Student: Which surface of the target, dTTP/UTP pyrophosphatase, does this minibinder cover?

The target sequence is: MNLPYPIILASQSPRRRELLALTLLPFETMSVNTPETLNPTLSPEENVLAIAHEKADAVATILAHTKRQAIVLTADTMVAQGRHIFGKPSGFDEAFSMLQHLQGKTHQVHTGFTLRTPTINHSEYVTTHVTLNAMSSEAIAHYLHQQQPYDKAGSYGIQDPLMACHISSINGCYYNVVGLPLSRVWLALQAIIAQQ

The starting binder is: PTQLEKNKEEMERLYKKFMKVASEMSPEDAILVAMYKKEISYFLKQLEGLSGQEEEDIVGVIIDTLKFFINALEDLKAERQ

This is the structural model for those sequences.
Amino acid sequence: MNLPYPIILASQSPRRRELLALTLLPFETMSVNTPETLNPTLSPEENVLAIAHEKADAVATILAHTKRQAIVLTADTMVAQGRHIFGKPSGFDEAFSMLQHLQGKTHQVHTGFTLRTPTINHSEYVTTHVTLNAMSSEAIAHYLHQQQPYDKAGSYGIQDPLMACHISSINGCYYNVVGLPLSRVWLALQAIIAQQ
Amino acid sequence: PTQLEKNKEEMERLYKKFMKVASEMSPEDAILVAMYKKEISYFLKQLEGLSGQEEEDIVGVIIDTLKFFINALEDLKAERQ
């Protein structure tokens, strides 16, 4: 794949860095601070796009005084059930309540991403459906005590010990659940090359 | 030393290098330098009170961002010569 510009991944997520590395494409990583405020009038899908765009705008501001041209990749990921967004819990009790709502049901993971070049501003979102096994209160508590997943939306990580045993199925891209829908990112990169 | 301790030493080395390169930039780059310093300061503040995996993650973010900012400033300095 012959890219017209180097890739910059603008993300604080080590998981997105690890995921993008699976492409074997060279890239640099940086981060920007953005508010990432949810707009309650927007759907979860619209919110992940809006936040990914906010990050891209912040990067553009940081790059504005340089001569560097790049393919800037930003992303945002949300766990949702319908229009309800599950954020990061404040602690054990909130995490327990979130997993009580999610267990035994199908929920959605939405990731929005942008690819921005000097001439192209591409964005899209990807939705994956995740189904959890029924989990007893004891199973939930055990997982929470072992993993303390309070830095994760929806109070779980799909790759976490124990939680891996409670994933019944997924419908869609697995990597999207981890934080970056690689198949769509790959195809969007190919489309950028085709426009050169 | 642990991997975290090695990474924190690298972060401190890169921070010193960043501040040195930043101090060598011309006045016309002052806004950019201020923006880069602001971003690094934000992540350094985030690091306060963290431990375990969260601390390792943010140290990695700071390292990557420092490398990016150093390279960008060095490229600008070379270009102005």

Tutor: The binder's second and third helices lie across a target helix bearing T61, I62 and H65, and a strand and loop running from E28 to N33. They also reach the target's Q12, P14 and R17. All structures and outcomes here are computed predictions, with no experimental check.

Student: What does E39F/Y42Q in the binder's second helix do?

Tutor: Predicted affinity decreases, so the starting design stays. Originally, binder E39 hydrogen-bonds to the backbone of target N33 and rests against I62, while binder Y42 also hydrogen-bonds to N33. The variant has no reliable placement. Phenylalanine's side chain cannot make glutamate's hydrogen bond, which may matter, but the two changes cannot be separated.

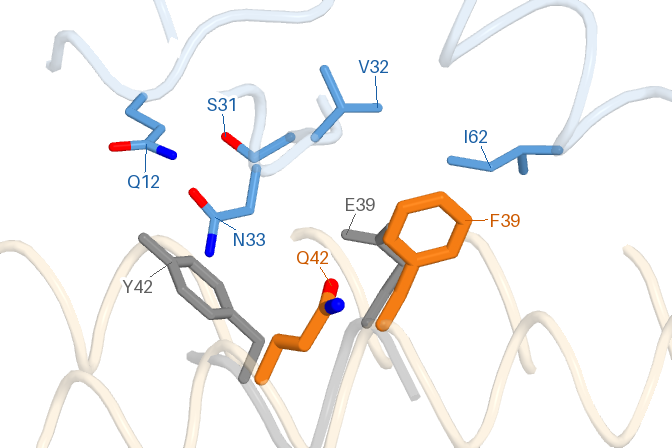
E39F/Y42Q is shown near target Q12, S31, V32, N33 and I62, with old side chains gray, new ones orange and target residues blue. Throughout, dashed lines are the polar contacts of just the one model drawn; the text goes by what most predictions agree on, which may be fewer bonds.

Student: And Y42E on its own?

Tutor: The predicted effect is strongly positive, making this the best design so far. Glutamate keeps tyrosine's contact and hydrogen bond with target N33, while binder E39 gains hydrogen bonds to N33 and binder F43 now touches it. Replacing the bulky ring may let these neighbors settle around the polar loop.

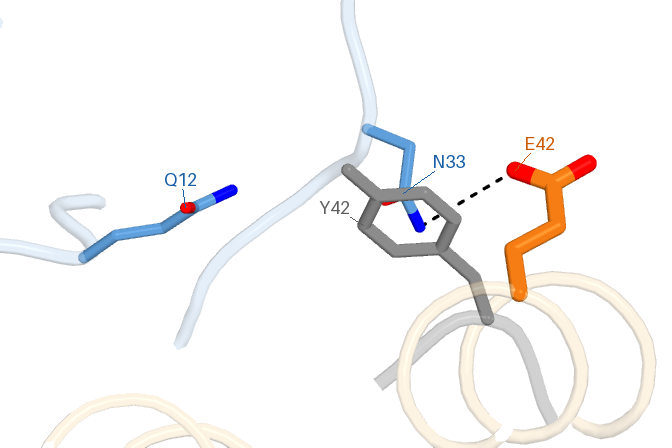
Y42E is shown with target Q12 and N33.

Student: With Y42E carried forward, how does V61I in the third helix fare?

Tutor: It is predicted to diminish binding, so valine stays. Either side chain lies against target Q12, and the variant even adds a hydrogen bond from binder Y36 to the backbone of target I62. The contacts do not explain the loss.

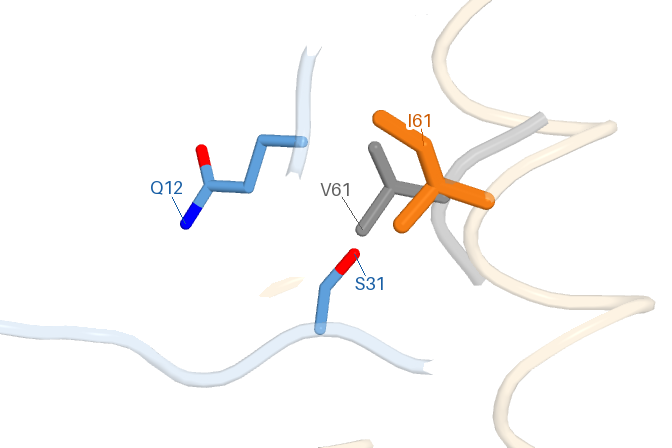
V61I is shown with target Q12 and S31.

Student: What about A72L, farther along that helix?

Tutor: Predicted affinity increases, and A72L joins the best design so far. Alanine only grazes target R68, whereas leucine reaches both L63 and R68, plausibly filling space with its longer nonpolar side chain. Elsewhere, binder Y36 and F69 gain contacts with target I62, while binder L32 leaves target H65 and binder F68 leaves R68.

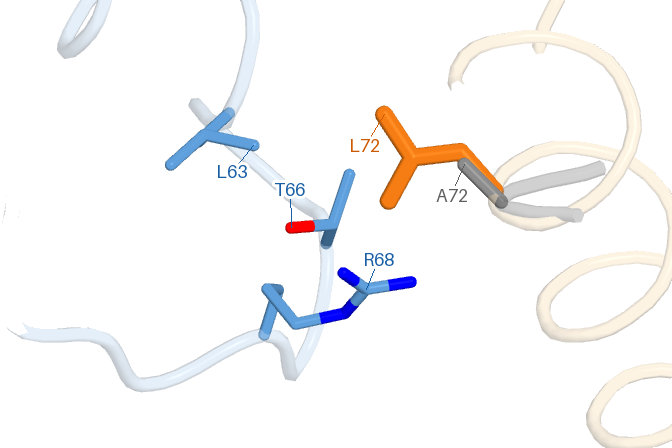
A72L is shown with target L63, T66 and R68.

Student: What happens with M35K in the second helix?

Tutor: It is predicted to diminish binding sharply and is dropped. Methionine nestles against T61 and I62 on the target helix, but with lysine the binder has no dependable pose. The likely problem is a charge placed where a nonpolar chain is shielded from water.

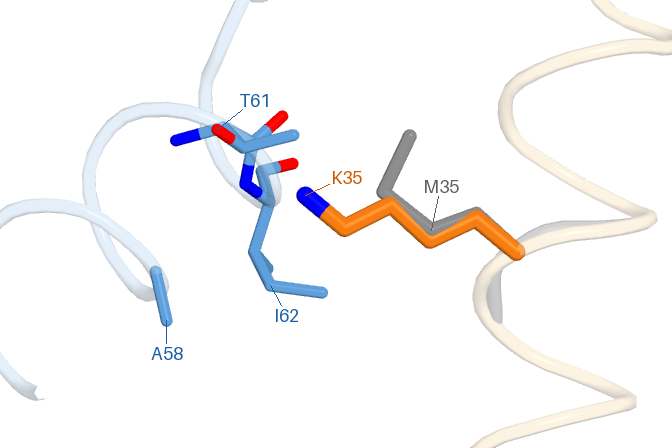
M35K is laid onto the earlier design's pose, beside target A58, T61 and I62.

Student: And D64T in the third helix?

Tutor: The predicted effect is strongly negative, so aspartate stays. In the best design so far, binder D64 touches T29 on the target strand; with threonine, the binder's placement becomes uncertain. That contact alone does not explain so large a drop.

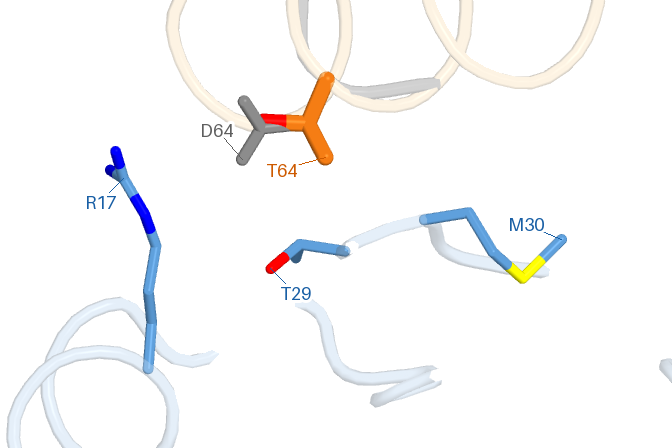
D64T is laid onto the earlier design's pose, beside target R17, T29 and M30.

Student: How does D57N, earlier in the same helix, compare?

Tutor: Predicted affinity is about the same, and the change is not kept. Binder D57 touches target P14 and sits near another negative charge, target D151. Asparagine keeps the P14 contact and hydrogen-bonds to D151, which looks more favorable but brings no clear benefit.

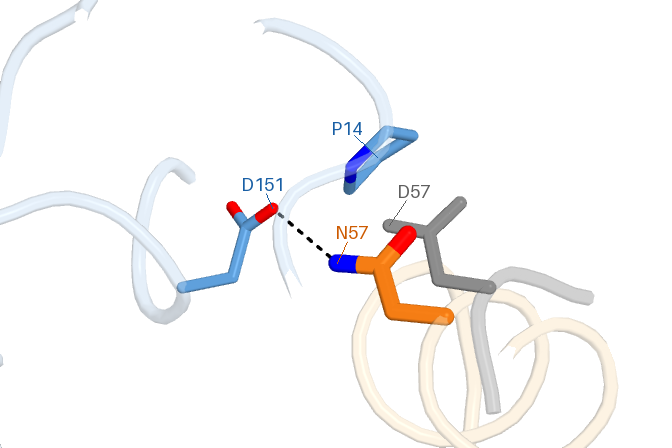
D57N is shown with target P14 and D151.

Student: What does E42T/T65N do, with a change on each contacting helix?

Tutor: The predicted effect is neutral, so neither is carried forward. Threonine at 42 still touches target N33. Asparagine at 65 preserves the hydrogen bond to the backbone of target S31 and adds packing against M30 and S31, while binder E39's backbone loses its bond to N33. Gains and losses may cancel.

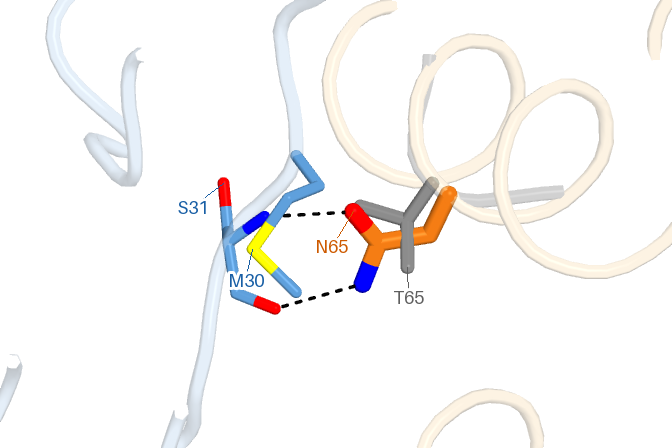
T65N is shown with target M30 and S31.

Student: And the neighboring pair D64S/T65H?

Tutor: Predicted affinity decreases greatly, and the pair is set aside. The binder adopts a different pose. Instead of meeting target T29 and S31, these positions face another patch: binder S64 touches T119 and bonds through its backbone to Q195, while binder H65 touches I120 and bonds to the backbone of N121. This suggests the pair suits the original site poorly, though neither change can be singled out.

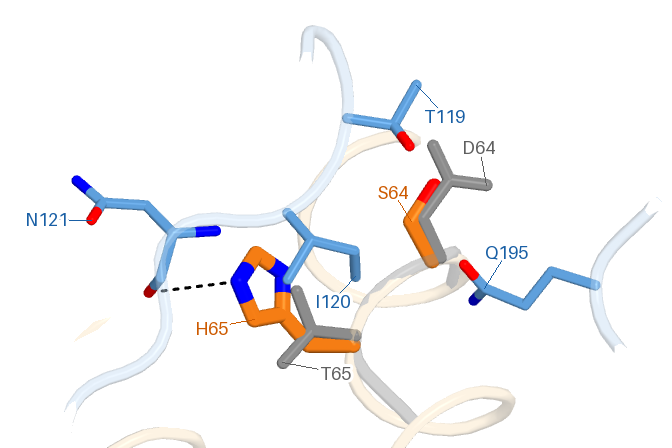
D64S/T65H is shown with target T119, I120, N121 and Q195, with the old binder laid onto the new pose.

Student: What comes of F68Y in the third helix?

Tutor: It is predicted to diminish binding severely, so phenylalanine remains. Its ring sits among target I8, E28, M30 and L63, a largely nonpolar patch, and the tyrosine variant finds no convincing pose. The added hydroxyl probably lacks either room or a hydrogen-bond partner there.

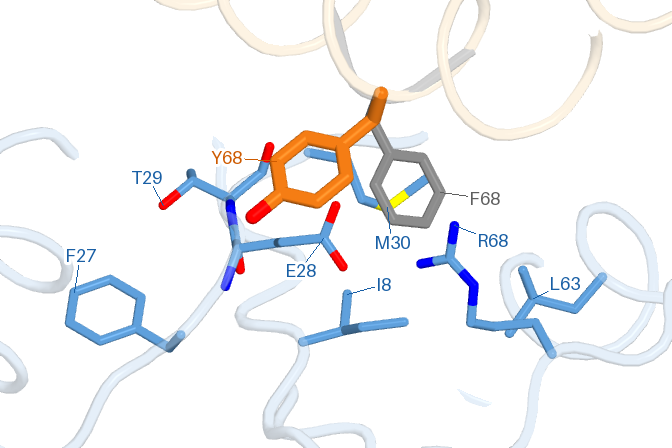
F68Y is laid onto the earlier design's pose, among target I8, F27, E28, T29, M30, L63 and R68.

Student: How about I31E/Y36V in the second helix?

Tutor: This pair is predicted to boost binding and joins Y42E/A72L in the best design so far. Isoleucine at 31 has no lasting target contact, but glutamate lies against target H65. Valine at 36 gives up tyrosine's hydrogen bond to the backbone of target I62 and only brushes that residue.

Binder L32 and M35 also gain contact with H65, binder E39 shifts from target I62 to V32, and binder F68 and L72 lose target L63. Closer packing around H65 may outweigh the losses, but the credit belongs to the pair.

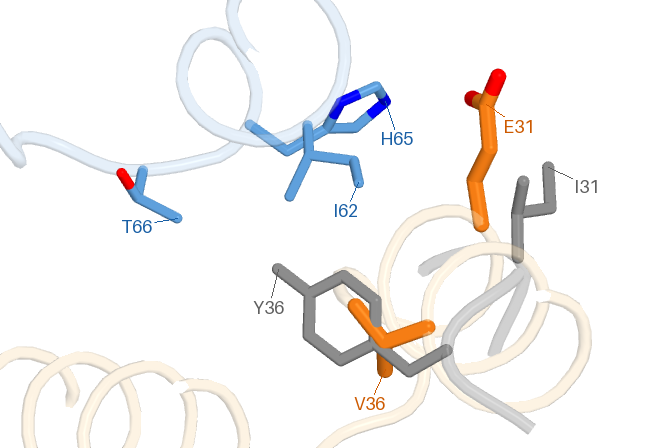
I31E/Y36V is shown with target I62, H65 and T66.

Student: On that background, what does D64P do?

Tutor: Predicted affinity holds roughly steady, and aspartate is retained. Here binder D64 forms a salt bridge with target R17 and touches T29. Proline keeps only the T29 contact, and binder D57 loses target P14. Proline also tends to disrupt helices, so the tolerance is not readily explained.

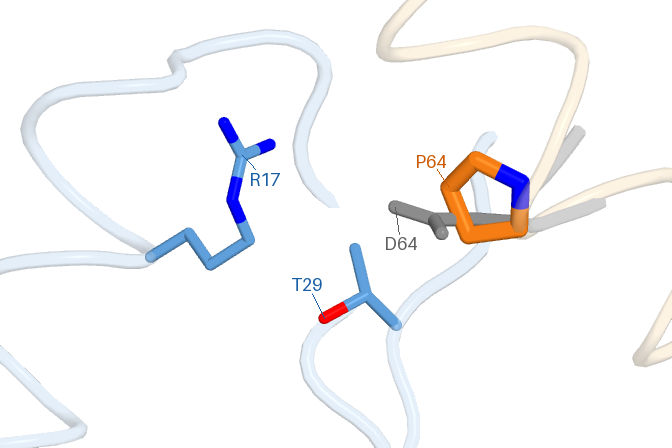
D64P is shown with target R17 and T29.

Student: And V36L/Q46K in the second helix?

Tutor: Predicted binding is essentially unchanged, so neither is adopted. Leucine makes fuller contact with target I62 than valine does, and lysine hydrogen-bonds to target N33 just as glutamine does. Both positions seem to allow some variety.

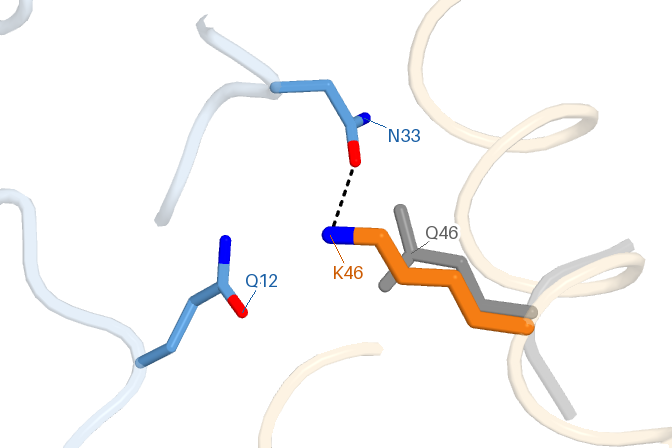
Q46K is shown with target Q12 and N33.

Student: What about V36G/F43A in the same helix?

Tutor: The predicted effect is negative, and the pair is dropped. Binder F43 spreads over target Q12, S31, V32 and N33, whereas alanine scarcely reaches S31. Glycine loses valine's light touch on target I62. Binder E39 and Q46 lose hydrogen bonds to N33, and new contacts with target H65, S31 and T66 apparently do not compensate. Losing the ring is a plausible cause, but glycine may also loosen the helix.

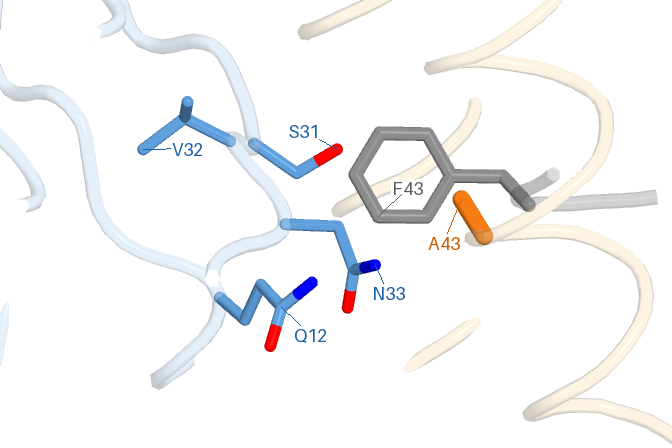
F43A is shown with target Q12, S31, V32 and N33.

Student: How does D64T fare now that I31E/Y36V is present?

Tutor: This time the predicted effect is neutral, and D64 stays. Threonine keeps the contact with target T29 and gives up the salt bridge to R17. Since the same change is strongly unfavorable without I31E/Y36V, that pair may steady the interface enough to tolerate it.

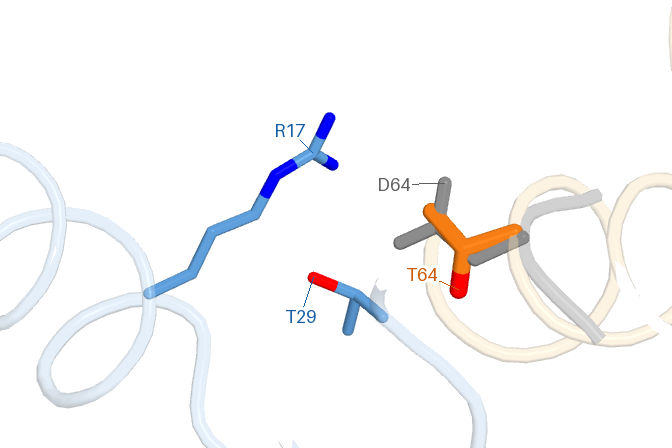
D64T is shown with target R17 and T29.

Student: Which design is best overall?

Tutor: The one carrying I31E/Y36V/Y42E/A72L, which is predicted to bind far better than the start and has a confidently modelled interface.

Its sequence is: PTQLEKNKEEMERLYKKFMKVASEMSPEDAELVAMVKKEISEFLKQLEGLSGQEEEDIVGVIIDTLKFFINLLEDLKAERQ

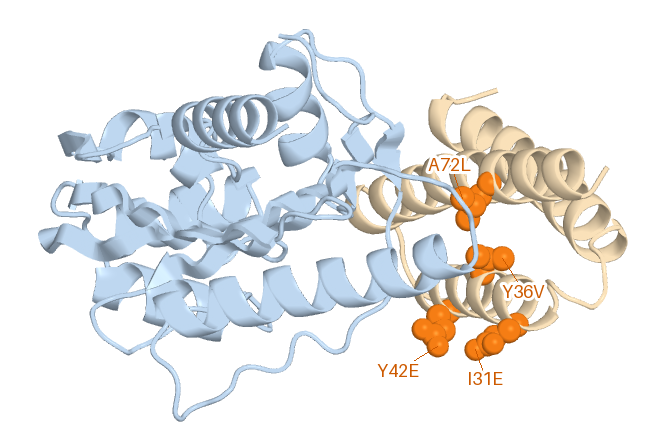
The whole final complex is shown with the target pale blue, the binder pale orange and the side chains that differ from the start as orange spheres.

Student: So what does this target want from a binder?

Tutor: The predictions favor nonpolar packing beside a polar grip on the N33 loop. For packing, they favor binder M35 against target T61, I62 and H65, binder F68 against target I8, E28 and M30, and leucine over alanine at 72, near target R68. At the loop, they favor glutamate over tyrosine at 42. Hydrogen-bonding E39, aromatic F43, and E31 with V36 along the target helix are favored in the binder too, though that evidence comes from paired changes.

They disfavor lysine at 35, a hydroxyl on the ring at 68, isoleucine at 61, and stripping 36 and 43 together. Aspartate is the safest choice at binder position 64, where tolerance depends on the rest of the design. An added hydrogen bond alone, as at 57, need not raise predicted affinity.